The target was flagellar protein FlbD from an Armatimonadota bacterium.

Target sequence: MIKLTLFNDADVIVNADLIEFVERTPDTLVSLTTGKKVMVKESVEDVINKVISYRRLVAKNHRLFGPRGKNYSKTSVRGFGTWT

Starting antibody Fv, numbered sequentially along each chain: VH: QVQLVQSGAEVKKPGASVKVSCKASGYTFTDSSIHWVRQAPGQGLEWMGYILPEFGYKNYHQNFKDRVTMTRDTSISTAYMELSRLRSDDTAVYYCARTPPGPKNSGQLIPWGQGTTVTVSS VL: DIVMSQSPSSLSASVGDRVTITCKSSQSIYGSFEKVDVLAWYQQKPGKSPKLLIYWASTLESGVPDRFSGSGSGTDFTLTISSLQPEDFATYYCQQYHSRYTFGQGTKLEIK

Co-folded model of the target and the binder:
Amino acid sequence: MIKLTLFNDADVIVNADLIEFVERTPDTLVSLTTGKKVMVKESVEDVINKVISYRRLVAKNHRLFGPRGKNYSKTSVRGFGTWT
Amino acid sequence: QVQLVQSGAEVKKPGASVKVSCKASGYTFTDSSIHWVRQAPGQGLEWMGYILPEFGYKNYHQNFKDRVTMTRDTSISTAYMELSRLRSDDTAVYYCARTPPGPKNSGQLIPWGQGTTVTVSS
Amino acid sequence: DIVMSQSPSSLSASVGDRVTITCKSSQSIYGSFEKVDVLAWYQQKPGKSPKLLIYWASTLESGVPDRFSGSGSGTDFTLTISSLQPEDFATYYCQQYHSRYTFGQGTKLEIK
């Protein structure tokens, strides 16, 4: 649920809940729990801020759907798959 | 022990290319980035770029972008730096260096290879 | 690129002296995720490759004598040698790794 920019300037939508590591290489490497790794133009700080902003949005929408959490994750249309 | 061992000294003519090797041992080669730094005689350190050996991602300093190629062969734990269209001011010692893997990876360079002297003269 | 400016370019000192070398960055090199300034100090002796002394501005690398210390924050950093030894004759470089890598121009330390 966050938009990141690849070094070819293509956008990618990443499920923030699958991010395992964010590293400074000095470029930014995002590692997913699935084993997929992507290099992005955003700084480590930018990625972290986007994850924080996503989590704040999810917390706000939780009030709309109630504590039972029928909406466990917001999924990307773009090839990362969906969770239920 | 972690080591980076570089190929031997090279003497080249202007317009030629040079390819320096950097063989890693004592750690998992794909867990760390390899950086290339050169030092002209009597001068300071100049960062050239780096490679991530796991998938071959590389990023070059703008000053070298059109002339440098960084590659690796993970089967022999070896990184390579090739500099083309050599000029006399490319005469320098060329170092490879590693960032440490894991939670201490903060971008500092340890260890360094022993250096490879490249002399460009007509 | 973040420019790293070292001062002085060279100095001479006697064994036992306290020596300070400064390094200034053209912009902040504080890593807000790492919660440290991403700065390293290296020692290079003639004919040798550089040796890491300090990373994260103030963390001493394993095996480095404790007479070496680093301090500073934001854009202003200092390497200190508390009691200079004969083996400390070398050139010293600071390096930022917040954005790409850049080195200071070096400080040559000569021991009388």

Every structure and binding outcome here came from computation rather than experiment.

The first design combined heavy-chain Y57I with light-chain H98Y. Y57, in CDR-H2, had hydrogen-bonded to target D27 and rested against D27 and M39, while H98, in CDR-L3, had bonded to target R24 through its backbone. The binder was predicted to underperform the starting design, which remained the current lead. It could not be placed reliably on the target, so no contacts were available to explain the loss.

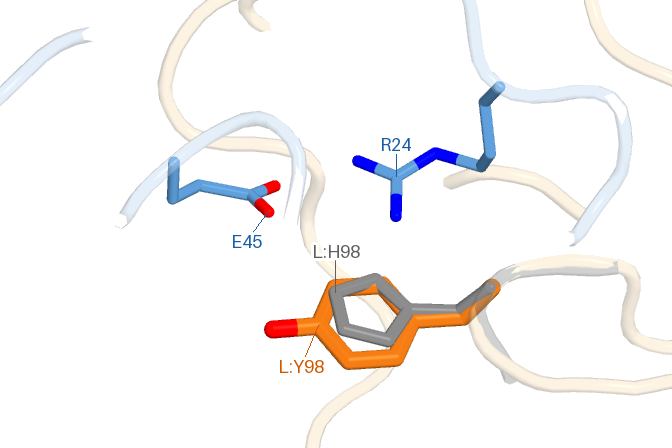
Light-chain H98Y is laid onto the earlier design's pose, with the old side chain in gray, the new one in orange and target R24 and E45 in blue. Only one of the repeated predictions is pictured each time, with dashes for its possible hydrogen bonds; the text counts only contacts that most of the models share.

The next design made two CDR-H2 mutations, heavy-chain F55I and Y57F. F55 had lain against target L29, K37 and M39, and Y57 had contacted target D27 and M39. This variant's predicted affinity rose far above that of the current lead, and both mutations were carried forward. I55 touched only M39, while F57 gave up the hydrogen bond to D27, stayed against D27 and M39, and reached target F7. A smaller side chain beside a wholly nonpolar ring may have fitted this largely hydrophobic patch better, though neither mutation was tested alone.

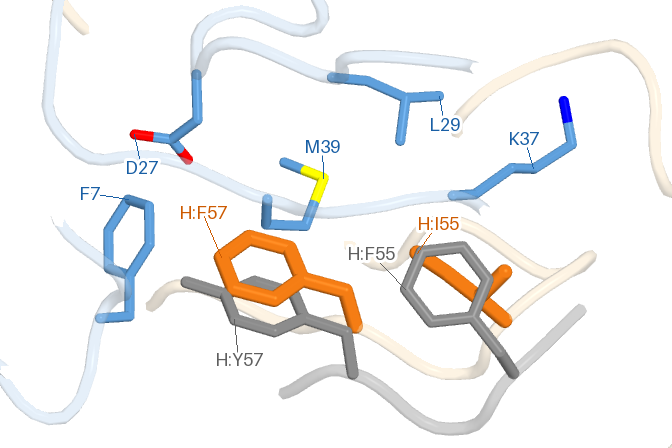
Heavy-chain Y57F and F55I are shown with target F7, D27, L29, K37 and M39.

Heavy-chain Y50H was paired with light-chain E34R. Y50, in CDR-H2, had covered the target loop at T25, P26 and D27, hydrogen-bonding to T25 and D27. E34, in CDR-L1, had formed a salt bridge with target R24 while sitting near the like-charged target E45. The computed verdict was a large loss. No dependable binding pose emerged, but histidine may have been too short to replace tyrosine's bonds, and arginine would have faced the positive charge of R24.

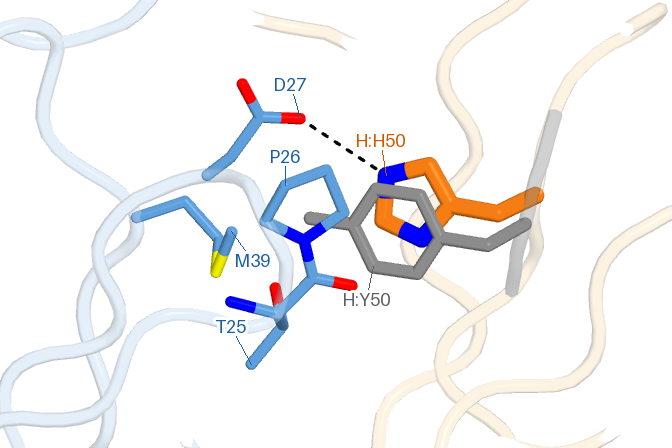
Heavy-chain Y50H is shown with target T25, P26, D27 and M39.

Heavy-chain Y50R and N59M changed two CDR-H2 residues that had both hydrogen-bonded to target D27, with Y50 also contacting T25 and P26. This form was predicted to grip the target far less tightly than the current lead. Its position on the target was uncertain. Arginine can pair with aspartate, but its flexible chain may have been a poor substitute for a flat ring, and methionine lacks asparagine's hydrogen-bond donor.

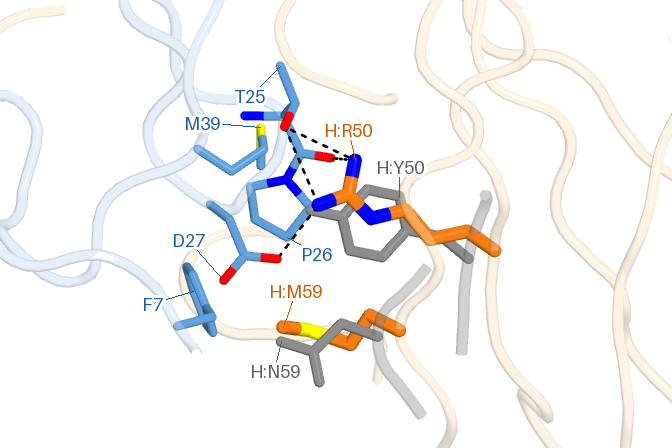
Heavy-chain Y50R and N59M are shown with target F7, T25, P26, D27 and M39.

Heavy-chain N59R came with light-chain Y101D. N59 had bonded to target D27, and Y101, in CDR-L3, had leaned on target P26. The binder was expected to underperform the current lead. R59 formed a salt bridge with D27 and met target F7, but D101 only grazed P26, and heavy-chain F57 lost its packing against D27. The new charge pair apparently did not make up for the lost packing, including the often favorable fit of an aromatic ring against proline.

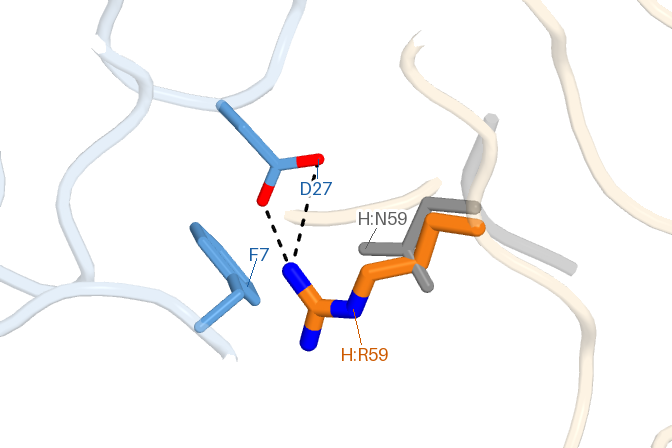
Heavy-chain N59R is shown with target F7 and D27.

Heavy-chain Y50F and E54D followed. Y50 had hydrogen-bonded to target T25 and D27, and E54, also in CDR-H2, had lain against target K37 in a salt bridge. The variant's predicted affinity sank far below that of the current lead. F50 still covered T25, P26 and D27 but made no hydrogen bonds, while D54 kept the salt bridge without the packing. Heavy-chain H35 gained contact with P26. The missing tyrosine hydroxyl was a likely cause, although the shorter acid could have contributed.

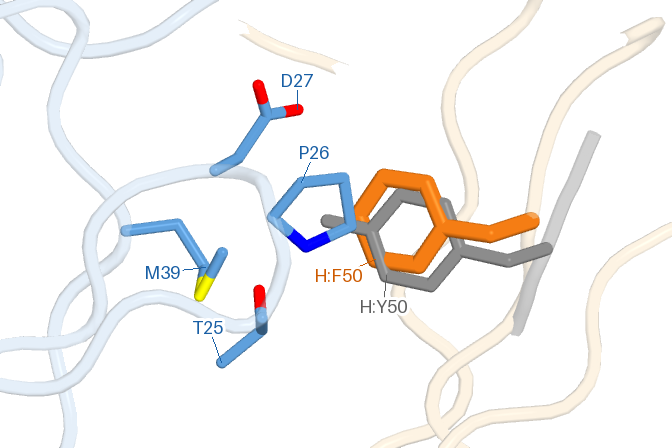
Heavy-chain Y50F is shown with target T25, P26, D27 and M39.

Another design joined heavy-chain N105E to light-chain E34D. N105, in CDR-H3, had made no lasting target contact, whereas E34 had paired with target R24. The computed verdict was neutral, and the current lead was kept. In a shifted pose, D34 let go of the target and E105 took over both the salt bridge to R24 and the closeness to target E45. Heavy-chain S33 bonded to the backbone of target T25, and heavy-chain H35 met P26. One acid seemed to have stood in for the other, suggesting that either chain could supply a partner for R24.

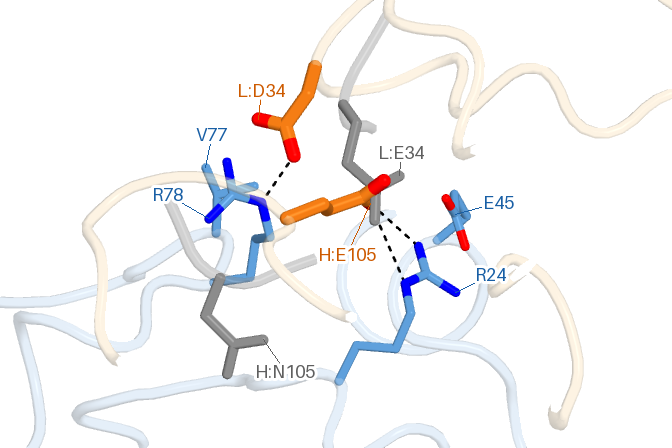
Heavy-chain N105E and light-chain E34D are shown with target R24, E45, V77 and R78, with the old binder laid onto the new pose.

Heavy-chain N105E was then combined with heavy-chain L52E. L52, in CDR-H2, had nestled against target T25 and M39, while N105 had no regular partner. This form was modelled to hold the target far less tightly than the current lead. The pose moved, E52 touched only M39, and E105 found no stable contact. Heavy-chain H35 reached target P26, but heavy-chain Y50 lost its bond to T25 and heavy-chain I55 came off M39. Putting a charge where leucine had packed probably unsettled its neighbors.

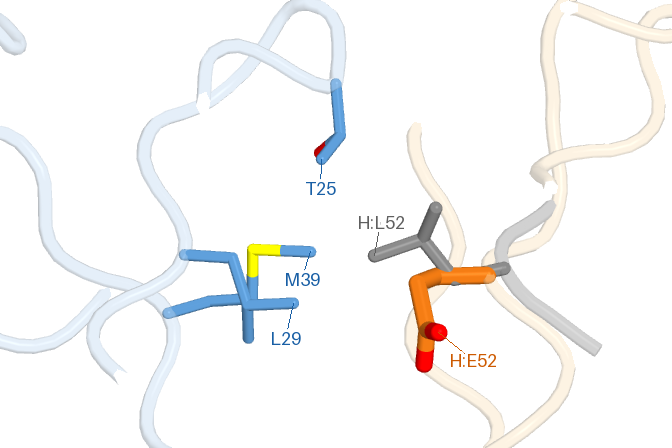
Heavy-chain L52E is shown with target T25, L29 and M39.

Heavy-chain Y50K was assessed with light-chain H98D. Y50 had spanned target T25 to D27, while H98 only brushed target R24 in the current lead. The binder was predicted to underperform that lead by a wide margin. It had no trustworthy pose to inspect, but lysine offers neither the ring nor the hydroxyl of tyrosine, which may have cost it the hold on the loop.

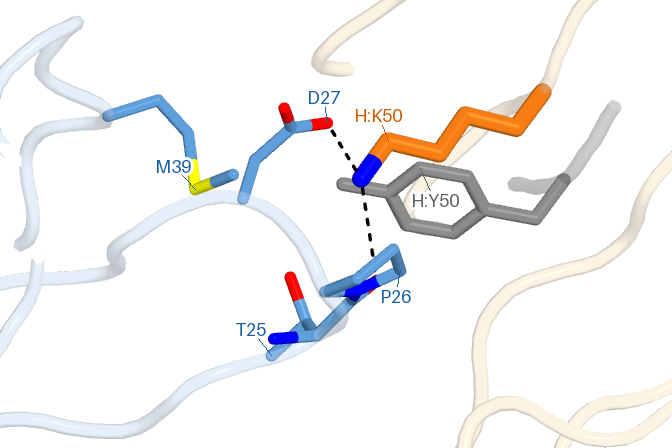
Heavy-chain Y50K is shown with target T25, P26, D27 and M39.

Heavy-chain I55Y and light-chain E34Y placed a tyrosine in each chain. I55 had rested on target M39, and E34 had paired with target R24. The variant's expected affinity fell far below that of the current lead. Its placement could not be resolved. Renewed bulk at heavy-chain position 55 and removal of the acid facing R24 were both plausible causes.

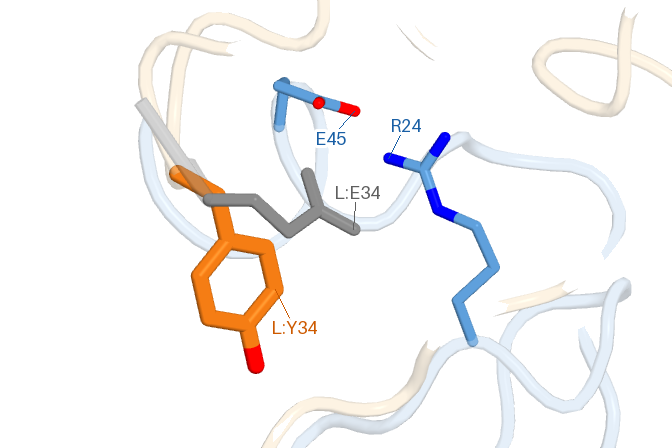
Light-chain E34Y is shown with target R24 and E45.

Heavy-chain N59F was tried with light-chain Y97A. N59 had hydrogen-bonded to target D27, and Y97, in CDR-L3, had scarcely reached target R24. The predicted verdict was neutral, so neither mutation was kept. F59 skimmed target F7 and D27, A97 made no steady contact, and light-chain R100 gained a salt bridge with D27. That bridge may have offset the lost hydrogen bond.

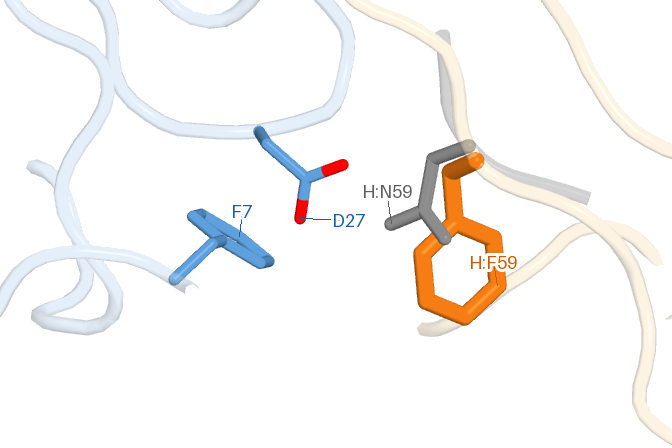
Heavy-chain N59F is shown with target F7 and D27.

Heavy-chain I55M and light-chain E34S replaced the isoleucine against target M39 and the glutamate paired with target R24. This form was predicted to grip less tightly than the current lead. M55 reached target L29, K37 and M39, as the original phenylalanine had, while S34 had no lasting contact. Heavy-chain S33 bonded to the backbone of target T25, and heavy-chain H35 met P26. The broader packing was either unhelpful or, perhaps, outweighed by the missing salt bridge.

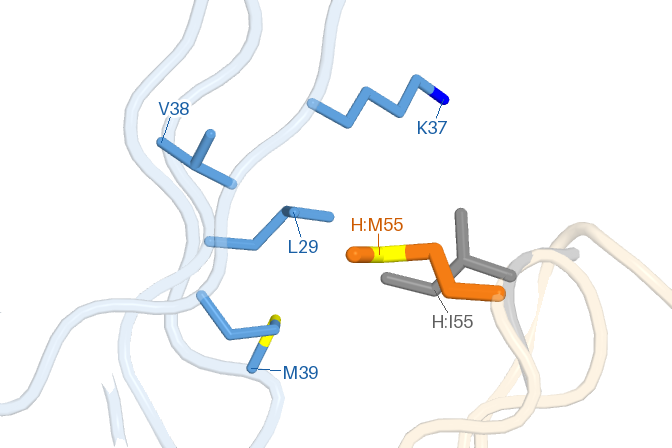
Heavy-chain I55M is shown with target L29, K37, V38 and M39.

Heavy-chain I55W was combined with light-chain Y97F. I55 had contacted target M39, and Y97 had lightly touched target R24. The binder was computed to underperform the current lead. W55 still met only M39 and F97 still grazed R24, but the pose shifted. Heavy-chain E54 lost its packing against target K37, while heavy-chain H35 gained contact with P26. The large indole may have displaced the binder without finding any extra partner of its own.

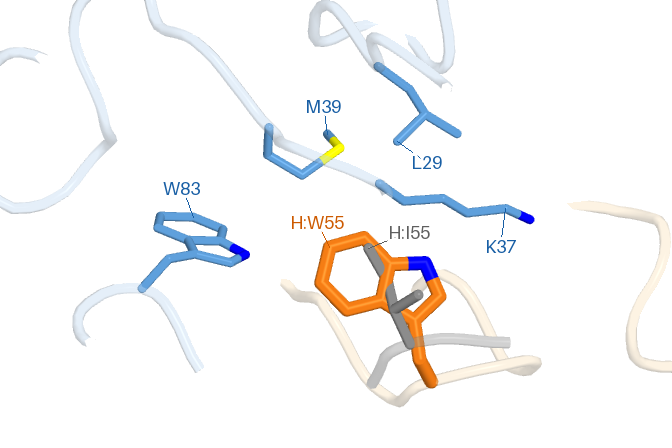
Heavy-chain I55W is shown with target L29, K37, M39 and W83.

Light-chain G31L and V38A both fell in CDR-L1. G31 had made only glancing contact with target E45, and V38 had no steady contact with the target. The variant's predicted affinity rose above that of the current lead, and both mutations were carried forward. L31 settled against target R24, while A38 stayed out of contact. Leucine plausibly supplied a nonpolar surface for the long arginine side chain, though an indirect effect of V38A on the loop could not be excluded.

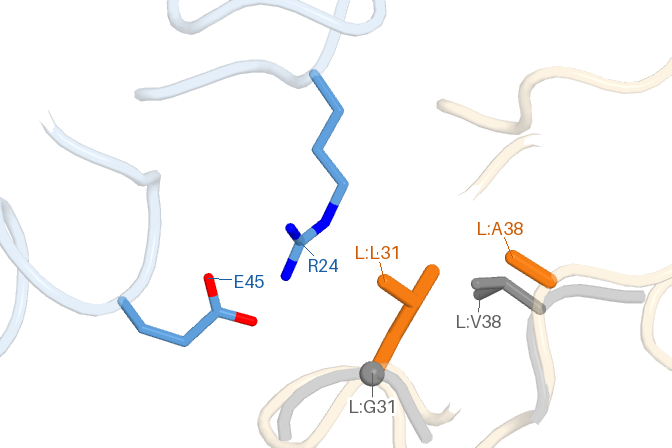
Light-chain G31L and V38A are shown with target R24 and E45.

Heavy-chain P101V and I110D altered two CDR-H3 residues that had not consistently touched the target. The computed verdict was neutral, and the current lead stood. Neither new side chain engaged the target, which probably explained why even an added charge made so little difference.

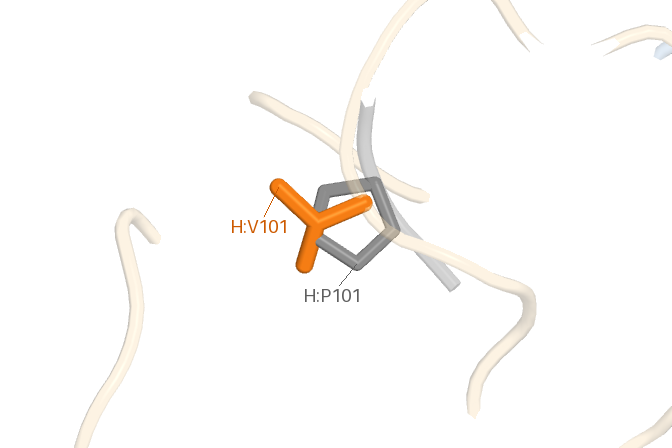
Heavy-chain P101V is shown with no target residue close enough to be drawn.

Heavy-chain Y50G came with light-chain E34S. Y50 had covered target T25 to D27, and in the current lead E34 both lay against target R24 and formed a salt bridge with it. This form was predicted to grip far less tightly. No reliable pose was found, plausibly because the design removed polar contacts and packing from both chains at once.

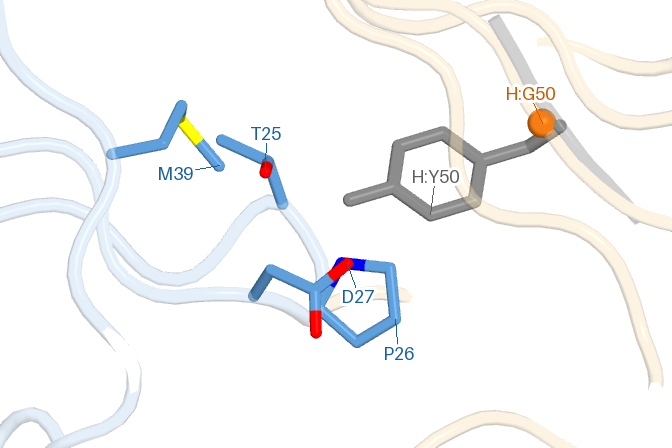
Heavy-chain Y50G is shown with target T25, P26, D27 and M39.

Heavy-chain S33T was paired with heavy-chain P101V. S33, in CDR-H1, had just brushed target T25, and P101 had no regular partner. The binder was predicted to perform like the current lead, and neither mutation was adopted. T33 pressed against T25, V101 remained unengaged, and heavy-chain L52 gained contact with target L29. The added packing was apparently too minor to matter.

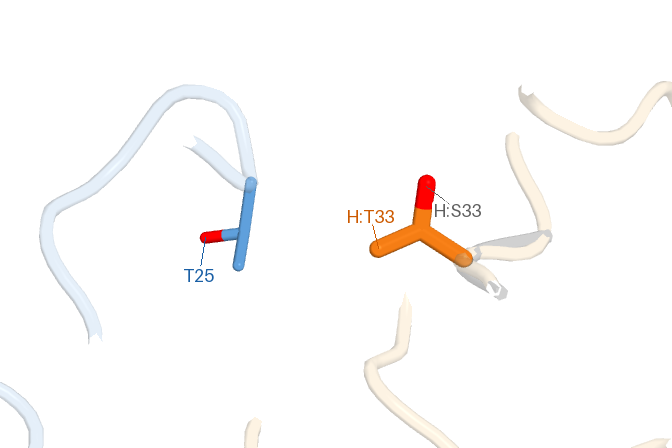
Heavy-chain S33T is shown with target T25.

The best design overall carried heavy-chain F55I and Y57F with light-chain G31L and V38A. It was predicted to bind far better than the starting design, with moderate confidence in its modelled interface.

Final design: VH: QVQLVQSGAEVKKPGASVKVSCKASGYTFTDSSIHWVRQAPGQGLEWMGYILPEIGFKNYHQNFKDRVTMTRDTSISTAYMELSRLRSDDTAVYYCARTPPGPKNSGQLIPWGQGTTVTVSS VL: DIVMSQSPSSLSASVGDRVTITCKSSQSIYLSFEKVDALAWYQQKPGKSPKLLIYWASTLESGVPDRFSGSGSGTDFTLTISSLQPEDFATYYCQQYHSRYTFGQGTKLEIK

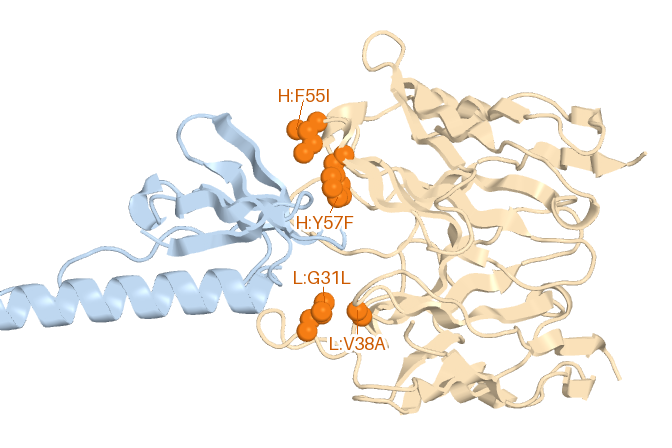
The whole final complex is shown with the target in pale blue, the binder in pale orange and the side chains that differ from the start as orange spheres.

Taken together, the predictions favored a binder that held the target's T25 to D27 loop through both packing and hydrogen bonds. Tyrosine at heavy-chain position 50 supplied both. Every design that replaced it, even with phenylalanine, fared far worse, although each carried a second mutation. Light-chain Y101 added a ring against target P26, and heavy-chain N59 added a bond to D27 that seemed dispensable when light-chain R100 paired with that acid.

Around target M39 and F7, the predictions favored nonpolar side chains on the heavy chain: leucine at 52, and a compact isoleucine at 55 together with phenylalanine at 57. They also favored acids facing the target's positive residues, with heavy-chain E54 at K37 and light-chain E34 at R24, where heavy-chain E105 could apparently substitute. The best design further supported R24 with light-chain L31 and kept light-chain F33 against E45 and I48 of the target's helix.

The predictions disfavored designs that replaced heavy-chain Y50, put an acid at heavy-chain 52 or light-chain 101, placed a large aromatic at heavy-chain 55, or left target R24 without an acidic partner. Mutating heavy-chain P101 and I110, which made no steady target contact, brought no predicted benefit. Because all mutations came in pairs, these preferences for individual positions remained inferences.